Researcher: The target is a DUF1330 domain-containing protein from Actinomycetota: MTGLNVESDPLAKLVTRAGDGAIIVVNLVRLQPGKEEAHQSYLDAVGPILARHGGLPSYAGESLGTLIGEEHWDRVAITHYPSTQALHNFVTDPEFVALAPLRHDALEAGVVHVFRAP

The starting antibody Fv, numbered sequentially along each chain (H: heavy, L: light, target residues unprefixed), is: VH: QVELVQSGAEVKKPGESLKISCKGSGYNFADSTVGWVRQAPGKGLEWMGIIFPYANLPRYSPSFQGQVTISADKSISTAYLQWSSLKASDTAMYYCARRSNEYGWTALAYWGQGTLVTVSS VL: DIALTQPASVSGSPGQSITISCTGTSSQPGLYITFSWYQQHPGKAPKLMIYEDSNRRSGVSNRFSGSKSGNTASLTISGLQAEDEADYYCSSYDWDQFSWVFGGGTKLTVL

Predicted complex (target, then binder):
Amino acid sequence: MTGLNVESDPLAKLVTRAGDGAIIVVNLVRLQPGKEEAHQSYLDAVGPILARHGGLPSYAGESLGTLIGEEHWDRVAITHYPSTQALHNFVTDPEFVALAPLRHDALEAGVVHVFRAP
Amino acid sequence: QVELVQSGAEVKKPGESLKISCKGSGYNFADSTVGWVRQAPGKGLEWMGIIFPYANLPRYSPSFQGQVTISADKSISTAYLQWSSLKASDTAMYYCARRSNEYGWTALAYWGQGTLVTVSS
Amino acid sequence: DIALTQPASVSGSPGQSITISCTGTSSQPGLYITFSWYQQHPGKAPKLMIYEDSNRRSGVSNRFSGSKSGNTASLTISGLQAEDEADYYCSSYDWDQFSWVFGGGTKLTVL
């Protein structure tokens, strides 16, 4: 259960559900042991790419722990996009796709949830 | 035990090239970004850019884009700052610096000793 | 984009407390600004003193404390000593630009 790459079928469903509206993307990750710096370096590399496509980071932080449930995550990043088209343009950007091995090497697991922005 | 050791002071003339180095030890160099900071004589600190050594991926502040080249050789744990043609205004102290998980990701916890570059006729 | 503004100089007498301010402004409303503080003696590399607004680096005297109210950070030095005479820089990581920003620096003189 490692959400390391964006799959095309779920993305198409998101485009249909969201329409033209702005979205909030929540990225939760669990790191490989000792890969905290590698993951931060990956985020530094990805940041300019997501910004080029209109992504706007609103929060990033480390977990204090799980209050309810059994899932455990190490970090969260929350990014606003003006549309699902902007998100699609970002995740298909060849420069972003080329960074996938760096993300894979740093992560044990990840999940990306997409929400409608207010 | 984490250490950043920079190359020695340089005295150069305008138009000459220069490459200065920053060798990191005591941590996984390839996994950790290294930044460069300029300090002109009597002036404050200026961020120049950063390099991710694993992928040899530099990012530059707008003020320094096209003015310098930042690179790394992870096989010898060394980052570089390079000019193809120095100007007198490049006279400054240059520091390399890095973040560390121990001190949060928004702080530059470790600094090299600095490399003084003097460019004069 | 983040810009950081510090006073050019402050002074105090031995034993007094002084505070150095750093005001952050951002072109992006609601941007979270986290501050770090560095001490630099003449001819030396900067030394991280305070990270994440209020945490002291290991080995830094408890005479140094950091705080934040809104987007204004404060470095307070109590029991001022001669060796505290140095330049002090605030800094932040600009999440929008994925880069560091420094204030202009504050020269502390101990009289």

Modeller: All structures and binding effects here are computed, not measured.

Researcher: The first candidate is H:S32I in CDR-H1, where the serine hydrogen-bonds to E37. Does it favour or disfavour binding?

Modeller: It strongly disfavours predicted binding, so the start remains the working design. No reliable complex emerges. Isoleucine removes the hydroxyl, and its branched side chain may crowd this polar spot.

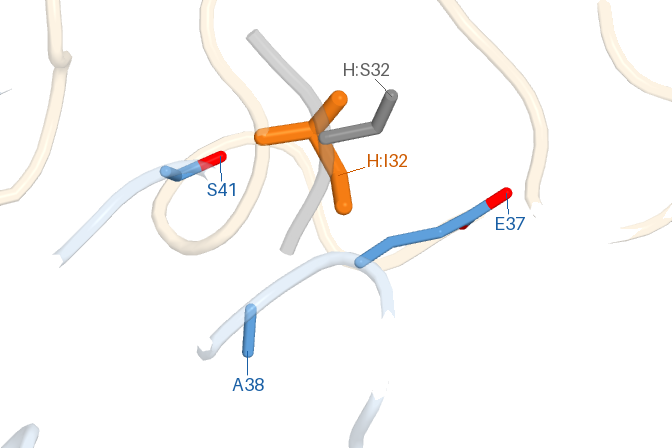
H:S32I near E37, A38 and S41, with the old side chain gray, the new one orange and target residues blue. Dashes in these pictures mark polar contacts in a single prediction; the text follows the consensus of the predictions, so the two can differ.

Researcher: H:S100 in CDR-H3 only grazes E37. How would you characterise the effect of H:S100K?

Modeller: Neutral: predicted binding is essentially unaltered, and serine stays. Lysine also just grazes E37, forming no salt bridge. Elsewhere, H:N101 gains a hydrogen bond to R75 and H:W105 meets L43, perhaps offsetting lost hydrogen bonds from H:S32 to E37 and H:Y54 to D105.

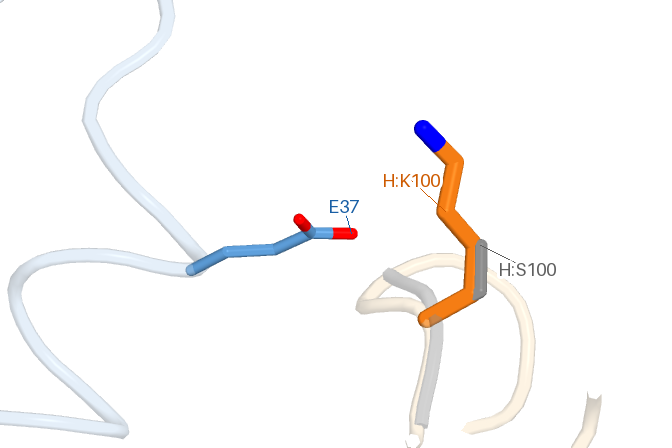
H:S100K beside target residue E37.

Researcher: L:D96 in CDR-L3 lightly brushes L56. What affinity change is expected for L:D96S?

Modeller: An increase is expected, and the mutation joins the working design. Serine makes only glancing contact with G47, P48 and A51, which hardly explains the gain. Removing a charge beside this nonpolar patch may make it easier to bury.

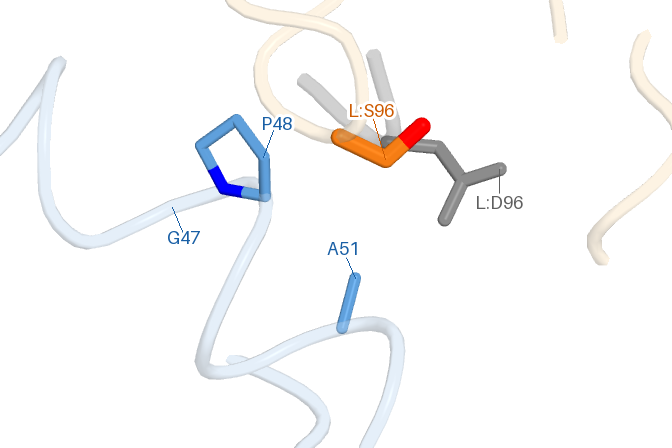
L:D96S near G47, P48 and A51, with the old binder overlaid on the new pose.

Researcher: H:D31 in CDR-H1 forms a salt bridge with K35, rests against A38 and has a backbone hydrogen bond with S41. Would binding suffer with H:D31M?

Modeller: Yes, predicted binding suffers badly. The candidate cannot be placed on the target with confidence. Methionine is uncharged, so losing the pairing with K35 is a likely cause.

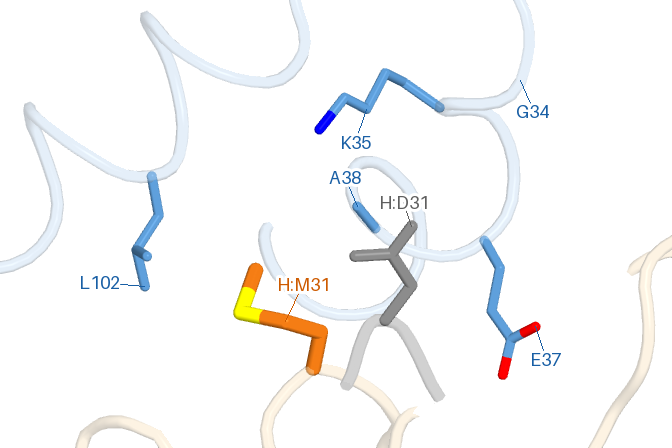
H:D31M among G34, K35, E37, A38 and L102.

Researcher: H:R99 in CDR-H3 forms a salt bridge with D44. Following H:R99L, how does the binder compare with the working design?

Modeller: It is predicted to bind far worse, with no dependable binding arrangement. Leucine probably leaves the D44 carboxylate partly buried without a countercharge.

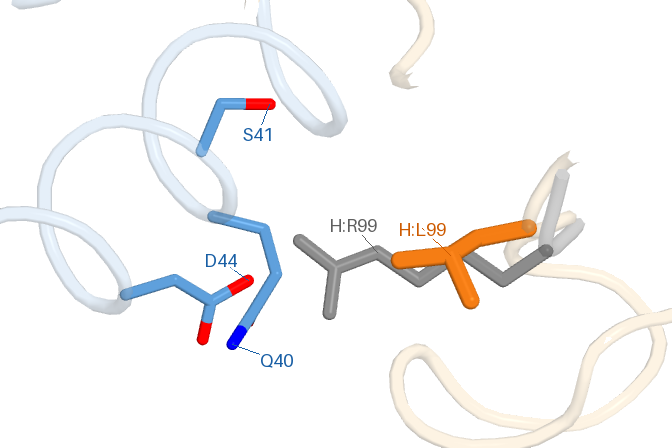
H:R99L overlaid on the earlier design's pose, near Q40, S41 and D44.

Researcher: Would H:R99H, replacing that same partner of D44, help or hurt?

Modeller: Hurt, and greatly, in the prediction. The bound structure is uncertain. Histidine can donate hydrogen bonds, but it is shorter and mostly neutral, so it presumably cannot reproduce the salt bridge.

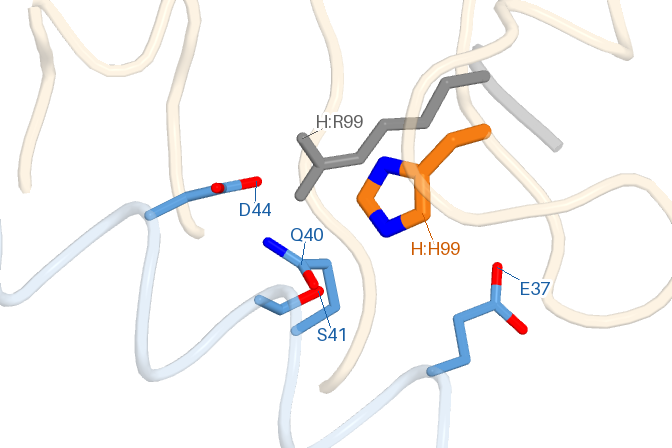
H:R99H near E37, Q40, S41 and D44.

Researcher: H:R99N puts an amide in place of the arginine facing D44. Does that favour or disfavour binding?

Modeller: It heavily disfavours modelled binding, and no trustworthy complex results. Polarity alone seems insufficient, since asparagine lacks both arginine's reach and its charge.

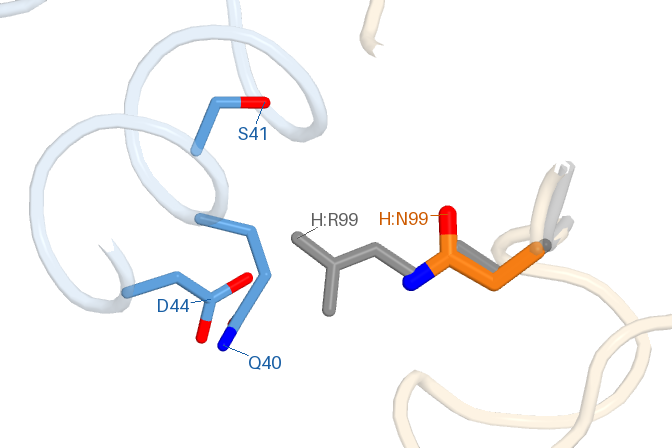
H:R99N overlaid on the earlier design's pose, near Q40, S41 and D44.

Researcher: Back at H:D31, which contacts K35, A38 and S41, what is the effect of H:D31Q?

Modeller: Very unfavourable: predicted binding drops sharply, and the new contacts cannot be assigned. Glutamine is polar but, like methionine, neutral and longer than aspartate. Together they suggest that this site needs negative charge, compactness or both.

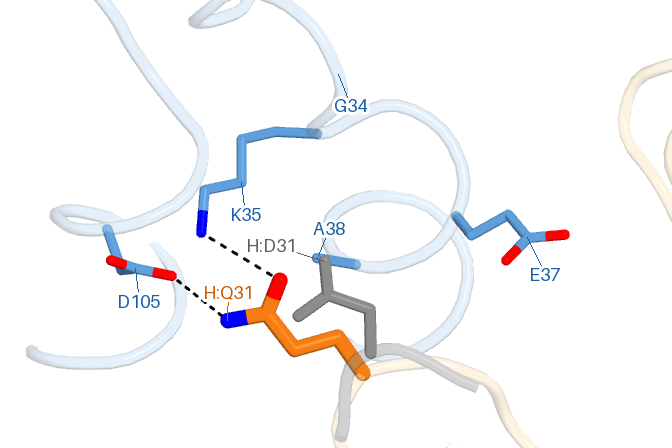
H:D31Q among G34, K35, E37, A38 and D105.

Researcher: What affinity change is expected for H:R99Y, which offers D44 a phenol in place of its salt-bridge partner?

Modeller: A large predicted decrease, with no well-defined placement on the target. Tyrosine has length and a hydrogen-bond donor, but a rigid, neutral ring apparently substitutes poorly for a flexible cation.

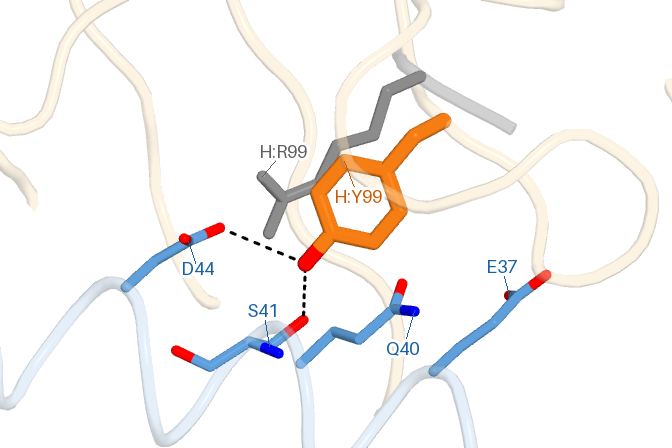
H:R99Y near E37, Q40, S41 and D44.

Researcher: L:W95 in CDR-L3 lies against G47, A51 and P57. Would binding suffer with L:W95P?

Modeller: Yes, it is predicted to suffer, so tryptophan stays. Proline retains only a faint contact with P57. The broad indole probably covers this nonpolar surface better, and proline may also constrain the loop.

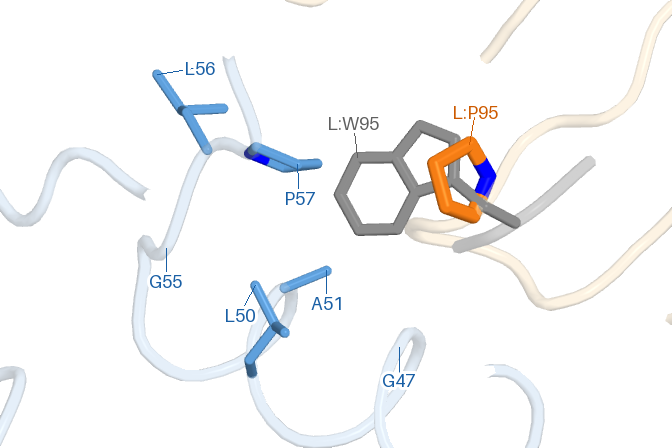
L:W95P near G47, L50, A51, G55, L56 and P57.

Researcher: In the same loop, L:F98 sits against D44, A45 and P48. Following L:F98S, how does the candidate compare?

Modeller: It is predicted to bind far better and becomes the working design, keeping L:D96S. Serine still contacts P48 and adds a hydrogen bond to the backbone of D44. A small donor may let this helix sit more snugly than a bulky ring does.

The heavy chain adjusts too: H:F52 leaves L102 and meets D44 and A45, H:Y54 loses its hydrogen bond to D105, and H:D31 comes near the like-charged D105. The gain may therefore reflect more than the new bond.

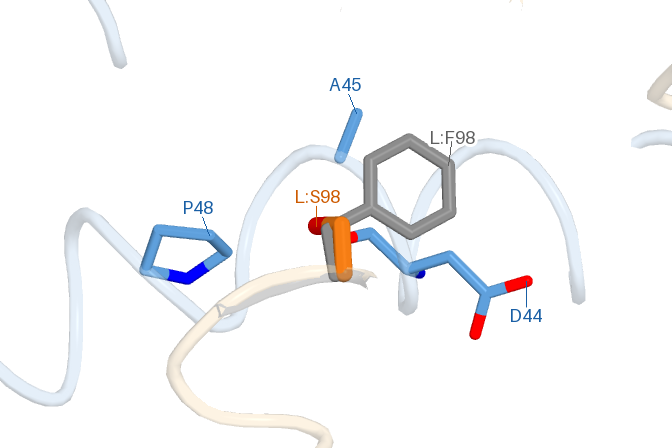
L:F98S beside D44, A45 and P48.

Researcher: H:R98 in CDR-H3 forms a salt bridge with E37. Would H:R98K help or hurt?

Modeller: Neither, really, by prediction, so arginine stays. Lysine keeps the salt bridge, while H:R99 gains contact with Q40. Positive charge seems to matter more here than which group carries it.

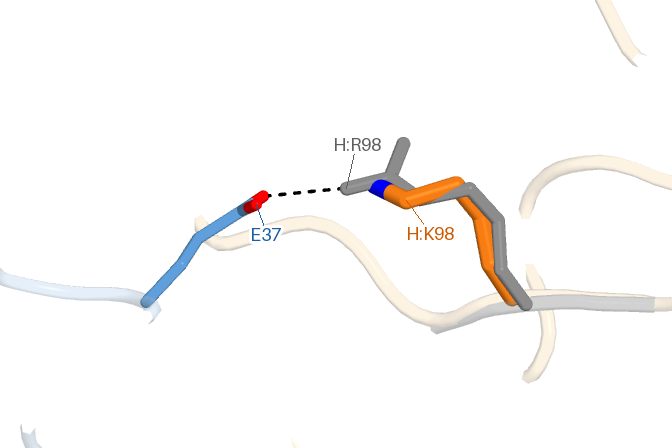
H:R98K beside target residue E37.

Researcher: Next door, H:R99W replaces the arginine paired with D44 by an indole. Does it favour or disfavour binding?

Modeller: It strongly disfavours predicted binding, leaving no credible bound model. Bulk may contribute, but small and large replacements fare alike here, which points to the lost salt bridge.

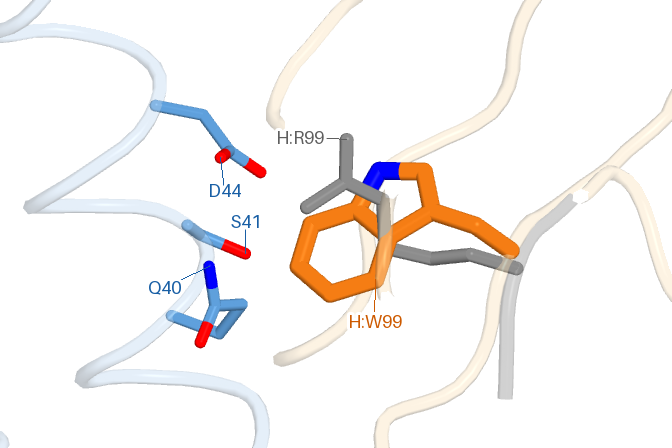
H:R99W overlaid on the earlier design's pose, near Q40, S41 and D44.

Researcher: H:W105 in CDR-H3 lies across E36, E37 and Q40. How would you characterise H:W105F?

Modeller: Neutral: modelled binding is about the same, and the mutation is not kept. Phenylalanine loses E36 but retains E37 and Q40, and H:R99 gains contact with Q40. The smaller ring apparently covers enough.

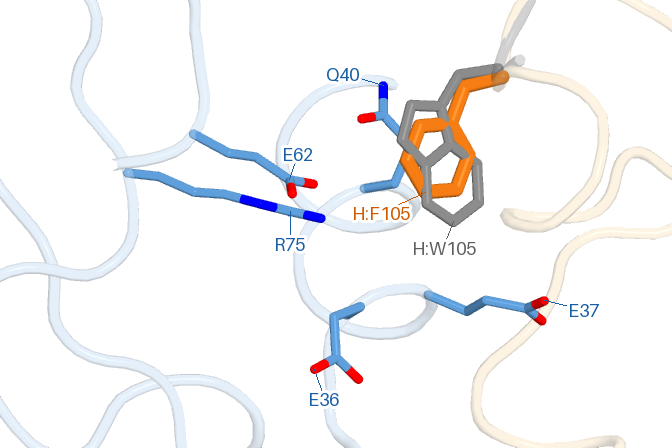
H:W105F among E36, E37, Q40, E62 and R75.

Researcher: What affinity change is expected for H:W105K, replacing that same ring over E36, E37 and Q40?

Modeller: None to speak of is predicted, so tryptophan stays. Lysine touches Q40 but forms no salt bridge despite the nearby acids. Added contacts from H:R99 to Q40 and H:N101 to E37 may compensate, and an aromatic ring seems optional.

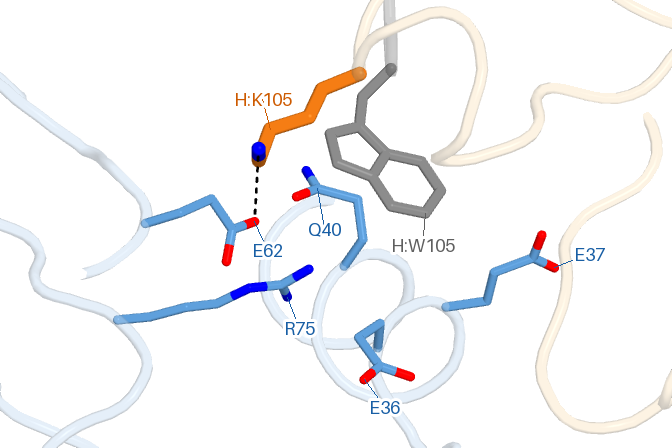
H:W105K among E36, E37, Q40, E62 and R75.

Researcher: H:F52 in CDR-H2 now contacts S41, D44 and A45. Would binding suffer with H:F52I?

Modeller: No, predicted binding actually improves, and the mutation is kept. Isoleucine holds D44 and A45 but gives up S41. Meanwhile H:T33 trades simple contact with S41 for hydrogen bonds to S41 and D44. The smaller side chain plausibly gives that threonine room to engage the helix.

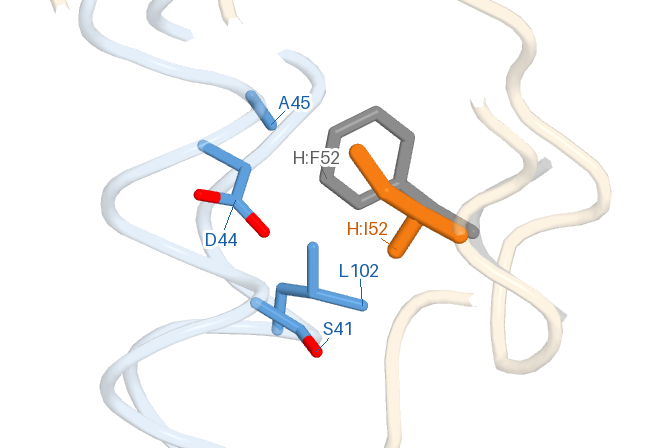
H:F52I near S41, D44, A45 and L102.

Researcher: Which candidate is best overall?

Modeller: The one combining L:D96S, L:F98S and H:F52I. It is predicted to bind far better than the start, with a confidently modelled interface.

Its sequence is: VH: QVELVQSGAEVKKPGESLKISCKGSGYNFADSTVGWVRQAPGKGLEWMGIIIPYANLPRYSPSFQGQVTISADKSISTAYLQWSSLKASDTAMYYCARRSNEYGWTALAYWGQGTLVTVSS VL: DIALTQPASVSGSPGQSITISCTGTSSQPGLYITFSWYQQHPGKAPKLMIYEDSNRRSGVSNRFSGSKSGNTASLTISGLQAEDEADYYCSSYDWSQSSWVFGGGTKLTVL

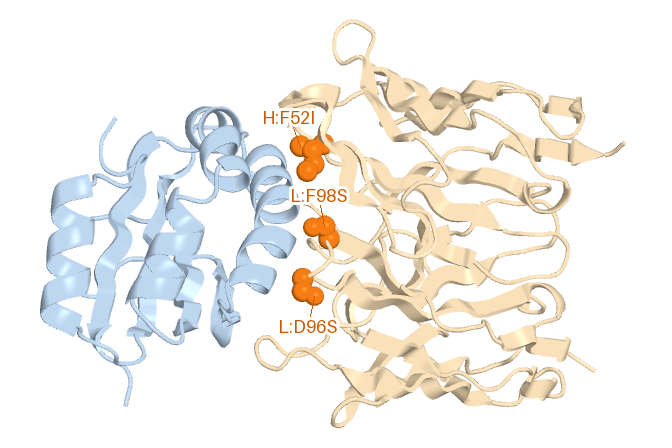
The final complex, with the target pale blue, the binder pale orange and side chains differing from the start as orange spheres.

Researcher: What does this target want from a binder?

Modeller: The predictions favour matched charges in and beside the helix carrying E37 and D44: arginine at H:99 for D44, aspartate at H:31 for K35, and arginine or lysine at H:98 for E37. D44 is the hub, also hydrogen-bonding with H:T33, L:Y93 and, through its backbone, L:S98.

Close to that helix they favour modest size, with serine at H:32, L:96 and L:98, and isoleucine at H:52. A broad ring suits L:95, where tryptophan covers G47, L50, A51 and P57, while H:105 accepts tryptophan, phenylalanine or lysine.

They argue against uncharged replacements at H:99 or H:31, a branched hydrophobe at H:32 and proline at L:95. Simply adding lysine near the target's acids, as at H:100 or H:105, brings no predicted gain.